# Fitting a minibinder along a charged helix

The binder covers a long helical face near the start of its target, a DUF3847 domain-containing protein from Lachnospiraceae. Charged side chains alternate there with small hydrophobic patches.

Target: MEENEKLHKIRVELEKAKQEKQQAERQIVRAENRMKYRENLSRKARTHRLIVLGAVMEQYFPELKELSEVQLGQMMEHLDINALHEAFYMALANSKQEDC

Starting 73-residue binder: PSMSEEETEKAIKILKKMMEIMKKKIKEEIEYLKKKGKDPYKSPKLLMYYFTYAFLLDLYISVLEIKEEQEEQ

This is the structural model for those sequences.
């Protein structure tokens, strides 16, 4: 009974997160269309941000520089979440300064 | 190769906090742009916030899938 309830709660959270991701992706597409971004430019900008986020993660795990893209993907499933939190917090703080 | 149950719970808590921060930044930036009479969908900064939020959601979904597998065991 309790384990079935926990599984139900996790599956509800999964559906909610997937819907929120779809909503965020729709906002990205809307913004790209209004800025008249071309496919290559939009893809390049998205790839650049992922590279920046990866670079912040490499500040906490320098061993990441020596791994292939496949190994990096596997490492993200085992990443120390404290390091991930610090990396994202630094990125968010930097974006706040650009508001000025 | 999979995360422990303790690591999974920590990841969920951290990712939820980061997602809430990004949701707040998106809301505040939209309100700011509207106040200035600017089109929110022409803001590179707002686009960057949505990219970051979508990335965090992708990680959160992956961690939730790991947690689901742990509870099915």
């Amino acid at each position: 009974m309790e384990e079935n309830e926990k599984l139900h709660k996790i599956r509800v959270e999964l559906e909610k997160a997937k819907q929120e991701k779809q909503q965020a992706e729709r906002q990205i597409v809307r913004a790209e269309n209004r800025m008249k971004y071309r496919e290559n430019l939009s893809r390049k900008a998205r790839t650049h941000r992922l590279i920046v986020l990866g670079a912040v993660m490499e500040q906490y795990f320098p061993e990441l520089k020596e791994l292939s893209e496949v190994q990096l993907g596997q490492m993200m499933e085992h990443l120390d979440i404290n390091a991930l939190h610090e990396a994202f917090y630094m990125a968010l703080a930097n974006s706040k300064q650009e508001d000025c | 190769p999979s995360m422990s149950e303790e690591e999974t719970e920590k990841a969920i808590k951290i990712l939820k906090k980061m997602m809430e921060i990004m949701k707040k930044k998106i809301k505040e930036e939209i309100e700011y742009l509207k106040k200035k009479g600017k089109d929110p969908y022409k803001s590179p900064k707002l686009l960057m916030y949505y990219f970051t939020y979508a990335f965090l959601l992708d990680l959160y979904i992956s961690v939730l899938e790991i947690k689901e597998e742990q509870e099915e065991q």

All structures and binding effects here are computed, with a model scoring each interface, and none is measured. Each mutant is built on and compared with the reference, the best binder so far.

## Tyr50 to Phe, Leu59 to Ser

What does trimming two side chains on the binder's second helix do?

Prediction: Affinity barely changes. Phe50 keeps the target's Gln27 and Ile28 but loses Ala24, and Ser59 lets go of its Phe88. Both lost contacts appear dispensable.

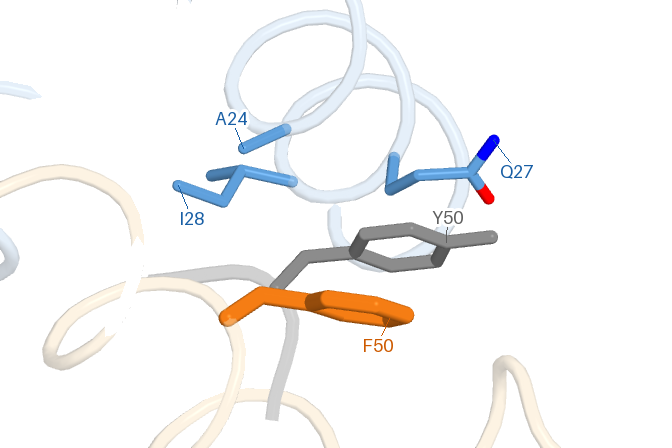
Tyr50 to Phe beside Ala24, Gln27 and Ile28, with the old side chain gray, the new orange and target residues blue. The close-ups each come from a single predicted structure, whose polar contacts are dashed; some don't hold up in repeat predictions, and the text doesn't count them.

## Asp39 to Asn, Lys45 to His, Asp58 to Trp, Leu64 to Val

How does the binder fare with three fewer charges and a shorter residue 64?

Prediction: It is far inferior by the score, with no reliable placement. The aspartates had formed salt bridges to the target's Arg34 and Lys21, and Leu64 had touched its Glu13 and Leu14. Any of these changes could matter.

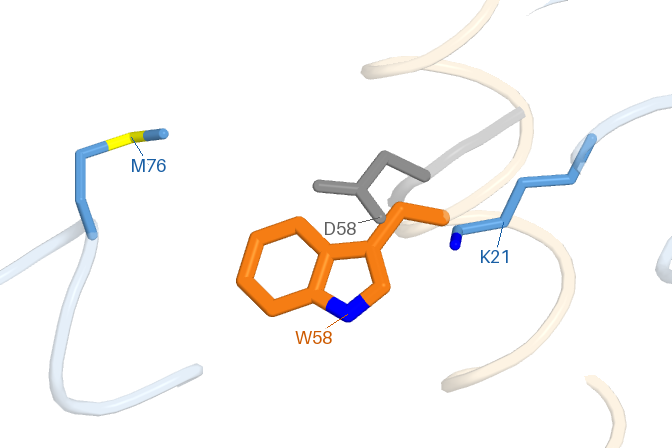
Asp58 to Trp near the target's Lys21 and Met76.

## Tyr53 to Lys, Ile61 to Leu, Glu65 to Trp, Glu68 to Val

What follows from four mutations along the second helix?

Prediction: Affinity decreases, and the binding arrangement is uncertain. Tyr53's hydrogen bond to target Glu20 and Glu68's salt bridge to target Arg11 are possible casualties, but no single cause is isolated.

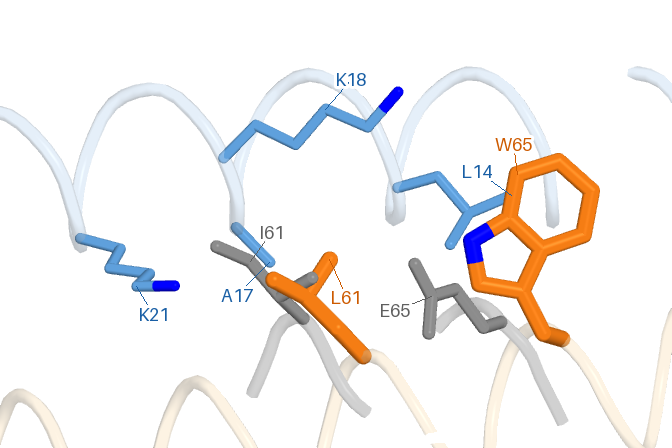
Ile61 to Leu and Glu65 to Trp near the target's Leu14, Ala17, Lys18 and Lys21.

## Phe55 to Leu, Ile61 to Val

What if two hydrophobic residues shrink?

Prediction: The score stays about level. Leu55 gives up the target's Leu53 and Phe88. Val61 still covers its Ala17 and Lys18, trading Lys21 for Leu14 as the binder shifts.

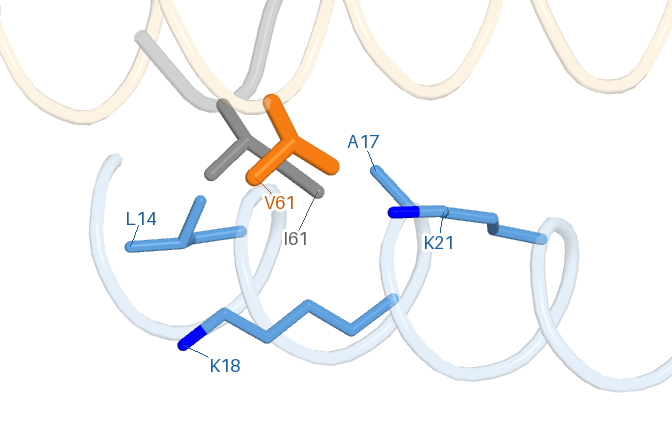
Ile61 to Val beside the target's Leu14, Ala17, Lys18 and Lys21.

## Tyr49 to Leu, Ile61 to Gln

What happens when residue 49 loses its ring and 61 turns polar?

Prediction: This is a poorer predicted binder, without a dependable pose. Glutamine may suit the patch around target Ala17 less than isoleucine or valine does. Tyr49 had no stable target contact but could support the fold.

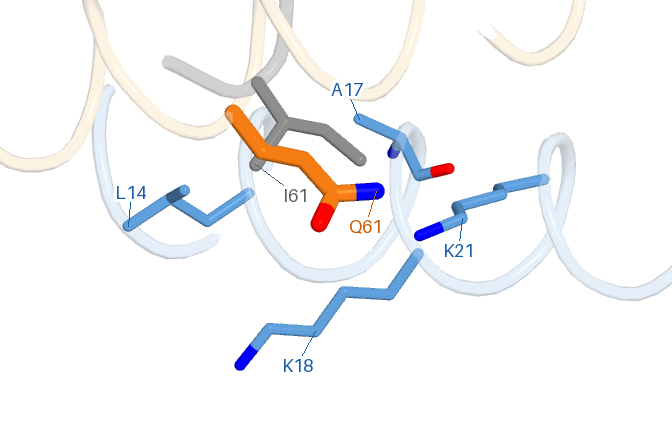
Ile61 to Gln near the target's Leu14, Ala17, Lys18 and Lys21.

## Met22 to Glu, Tyr60 to Asp

What comes of adding an acid to each helix?

Prediction: Affinity is essentially unchanged. Residue 22 stays off the interface, while Asp60 loses the hydrogen bond to target Glu13 and only grazes Ala17. Binder Lys16 now pairs with Glu13, perhaps compensating.

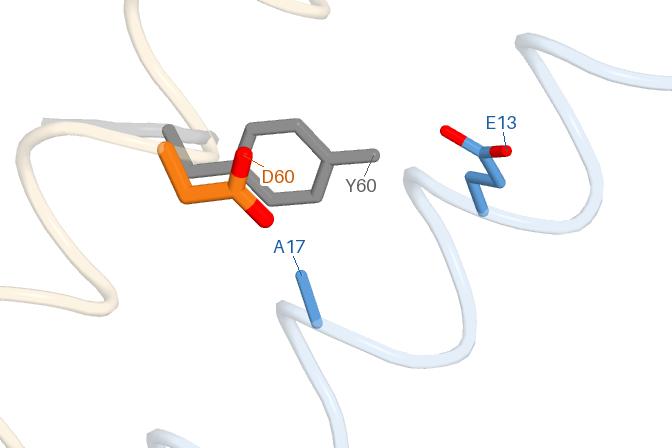
Tyr60 to Asp beside the target's Glu13 and Ala17.

## Asp39 to Gln, Ile66 to Leu

How do a neutral loop residue and a reshaped helix residue compare with the originals?

Prediction: The mutant is inferior by the score and cannot be placed confidently. Ile66 had no lasting target contact, so suspicion falls on losing Asp39's salt bridge to target Arg34.

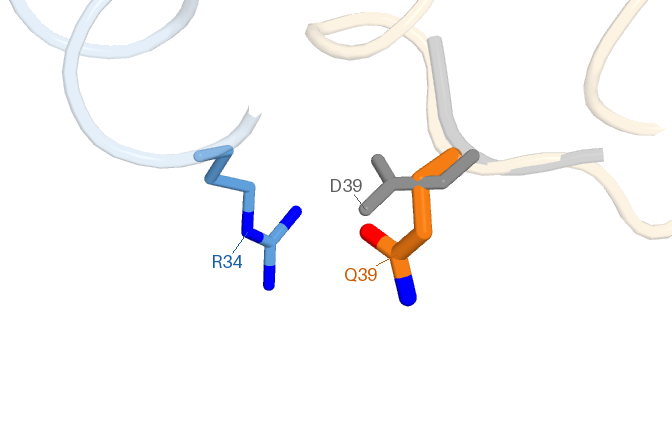
Asp39 to Gln near target Arg34, overlaid on the reference pose.

## Ala11 to Gly, Glu68 to Leu

What do a glycine in the first helix and a leucine in the second bring?

Prediction: Affinity holds about steady. Leu68 forfeits the salt bridge but still rests against the target's Ile10 and Arg11, whose long carbon chain can accommodate a hydrophobic neighbor. Binder Gly11 merely brushes target Leu79.

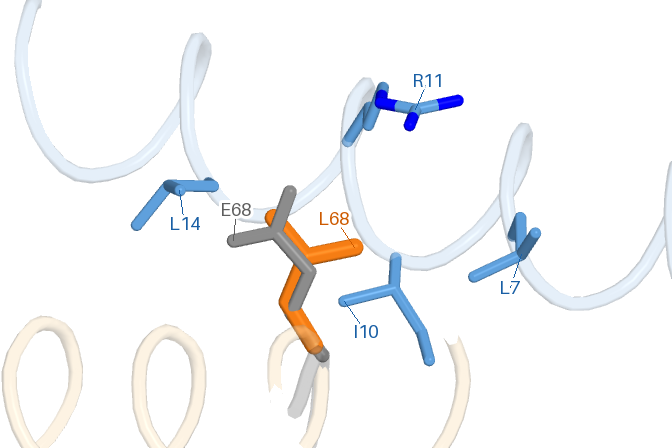
Glu68 to Leu by the target's Leu7, Ile10, Arg11 and Leu14, with the old binder overlaid on the new pose.

## Phe51 to Trp, Leu56 to Phe, Leu57 to Phe, Glu68 to Leu

What does more hydrophobic bulk do?

Prediction: The mutant roughly ties the reference. Trp51 keeps target Ile28 but loses Arg49, and Phe56 hardly reaches the target. Phe57 covers the same target residues as leucine did (Ala17, Glu20 and Lys21), so the bulk adds little coverage.

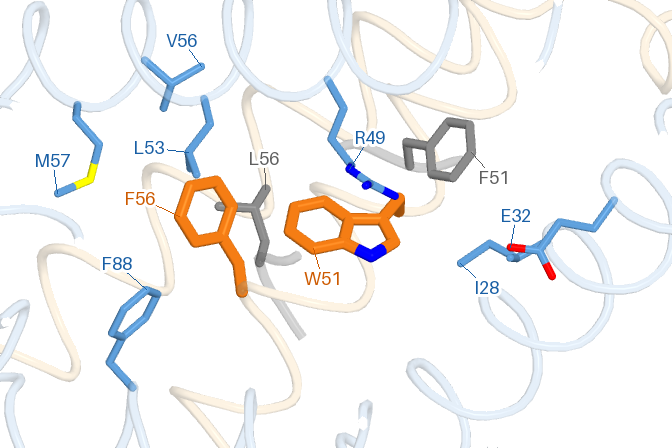
Phe51 to Trp and Leu56 to Phe near target residues including Ile28, Arg49 and Met57.

## Pro1 to Ser, Lys42 to Glu

What about a new first residue and a charge reversal in the loop?

Prediction: Affinity increases, and both mutations enter the reference. Lys42 only skimmed the target, whereas Glu42 lies against its Arg34 and Arg38, forming a salt bridge with the latter. Ser1 makes no stable contact, so the closer loop fit is the likelier cause.

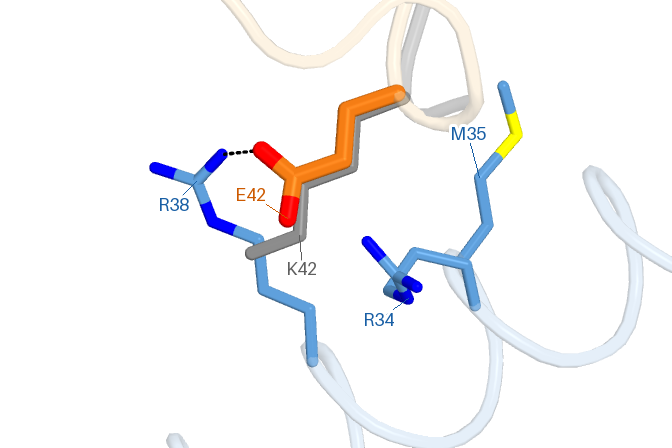
Lys42 to Glu beside the target's Arg34, Met35 and Arg38.

## Tyr41 to Asp, Glu42 to Trp, Asp58 to Trp, Glu68 to Phe

What if one ring becomes an acid and three acids become rings?

Prediction: The result is a poorer predicted binder. Asp41 pairs with the target's Arg30 and Arg34 but loses tyrosine's contacts with Gln27 and Ala31. The new rings all touch the target, yet give up salt bridges to its Arg38, Lys21 and Arg11. The causes cannot be separated.

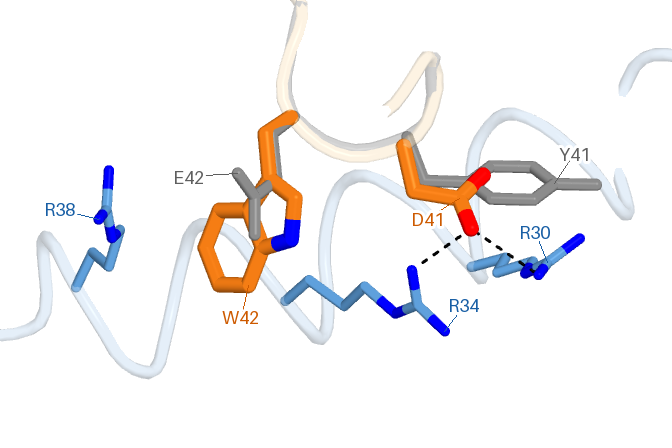
Tyr41 to Asp and Glu42 to Trp by the target's Arg30, Arg34 and Arg38, with the old binder overlaid on the new pose.

## Ala54 to Glu, Glu65 to Ala

What does moving an acid along the second helix do?

Prediction: There is little change by the score. Glu54 reaches farther than alanine and pairs with target Lys21, but nearby Glu25 may repel it. Ala65 nearly loses target Leu14.

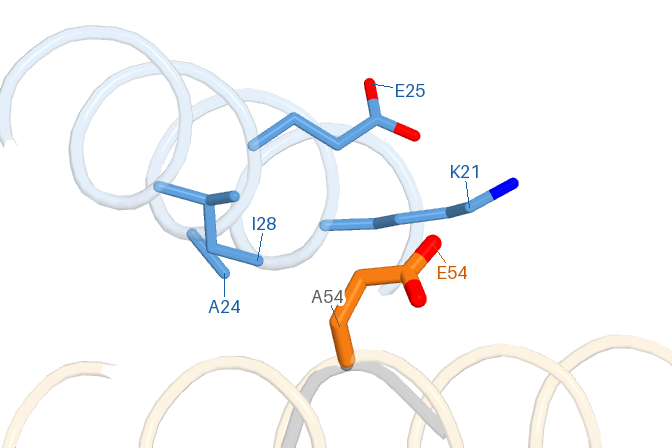
Ala54 to Glu among the target's Lys21, Ala24, Glu25 and Ile28.

## Tyr50 to Trp, Glu68 to Leu

How does a larger ring combine with leucine at 68?

Prediction: This is a better predicted binder, and both mutations carry forward. Trp50 presents a broader face to the same target residues, Ala24, Gln27 and Ile28. Leu68 again exchanges a salt bridge for packing. Earlier Leu68 mutants were neutral, which suggests, without proving, that tryptophan drives the gain.

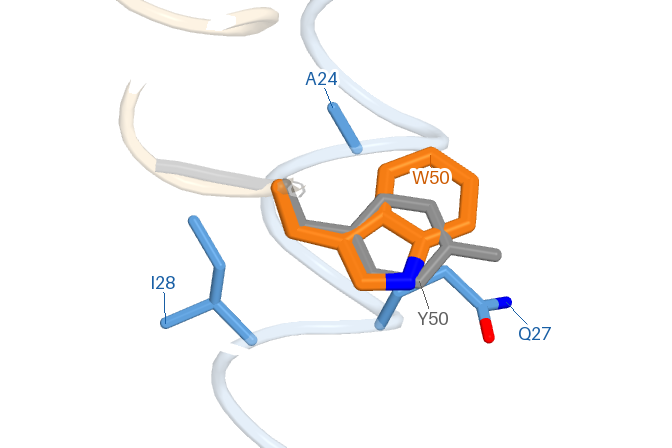
Tyr50 to Trp against the target's Ala24, Gln27 and Ile28.

## Glu42 to Arg, Phe51 to Lys, Ala54 to Lys, Asp58 to Ser

What if the binder becomes markedly more positive?

Prediction: The mutant is superior by the score, and all four mutations join the reference. Lys51 and Lys54 form new salt bridges to the target's Glu32 and Glu25 while touching its Ile28. Ser58 replaces a salt bridge to target Lys21 with a hydrogen bond. The lysines plausibly outweigh Arg42's like charge beside target Arg38.

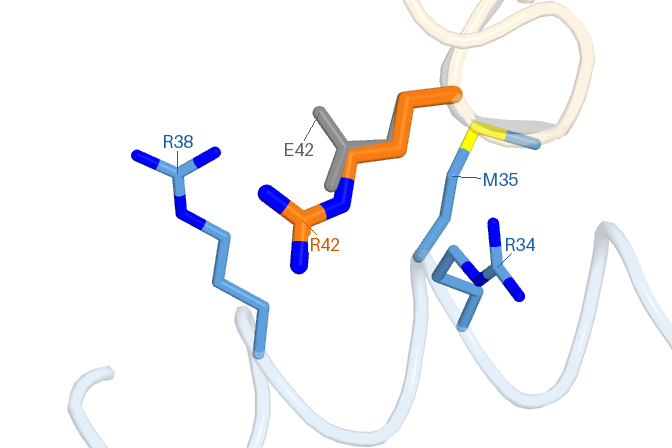
Glu42 to Arg beside the target's Arg34, Met35 and Arg38.

## Leu47 to Gly, Glu65 to Arg

What follows from removing one helix side chain and reversing another's charge?

Prediction: Affinity decreases sharply. Leu47 covered the target's Ile28, Glu32 and Met35, while glycine only grazes Ala31 and may loosen the helix. Arg65 keeps target Leu14 but brings positive charge near Lys18. Both could contribute.

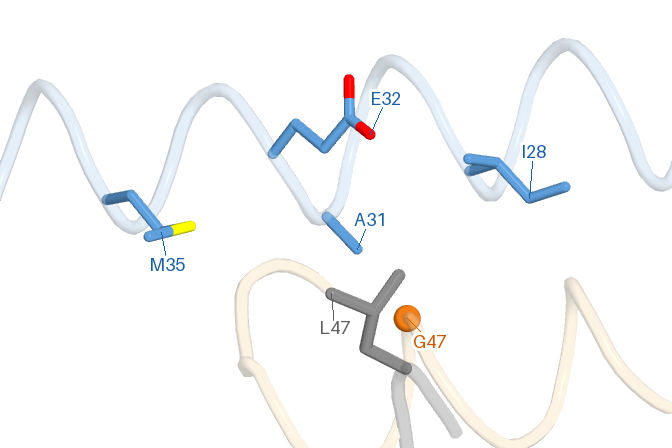
Leu47 to Gly near the target's Ile28, Ala31, Glu32 and Met35.

## Arg42 to Glu, Pro44 to Met

What happens when the loop acid returns alongside a methionine?

Prediction: Affinity is much the same, so the reference stands. Glu42 regains its salt bridge to target Arg38, and Met44 settles against target Met35, while binder Asp39 packs less against Arg34. Charge at 42 seems not to be decisive.

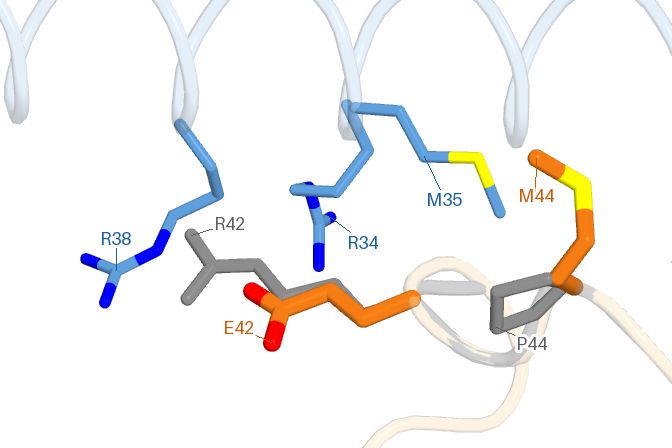
Arg42 to Glu and Pro44 to Met beside the target's Arg34, Met35 and Arg38.

## What this target wants

The best design, a far better predicted binder than the start, carries Ser1, Arg42, Trp50, Lys51, Lys54, Ser58 and Leu68.

Final binder: SSMSEEETEKAIKILKKMMEIMKKKIKEEIEYLKKKGKDPYRSPKLLMYWKTYKFLLSLYISVLEIKLEQEEQ

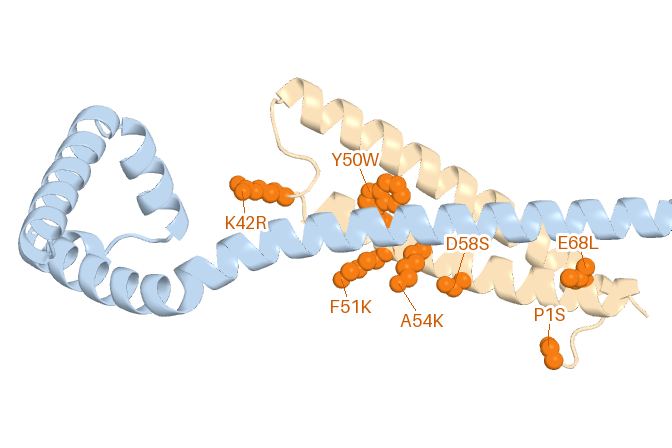
The final complex, with the target pale blue, the binder pale orange and changed side chains as orange spheres.

The predictions favor a hydrophobic stripe along the binder's second helix. Leu47 and Trp50 cover the area around target Ile28, Leu57 and Ile61 flank target Ala17, and Leu64 and Leu68 reach target Leu14 and Ile10.

Around that stripe, they favor lysines at binder positions 51 and 54, facing the target's Glu32 and Glu25. In the loop, Asp39 and Tyr41 meet target Arg34, while position 42 accepts arginine or glutamate.

Changes to avoid include neutralizing Asp39, making 61 polar, stripping Leu47, putting arginine at 65 and replacing several acids with rings at once. Each was tested only alongside other mutations, so these cautions remain inferences.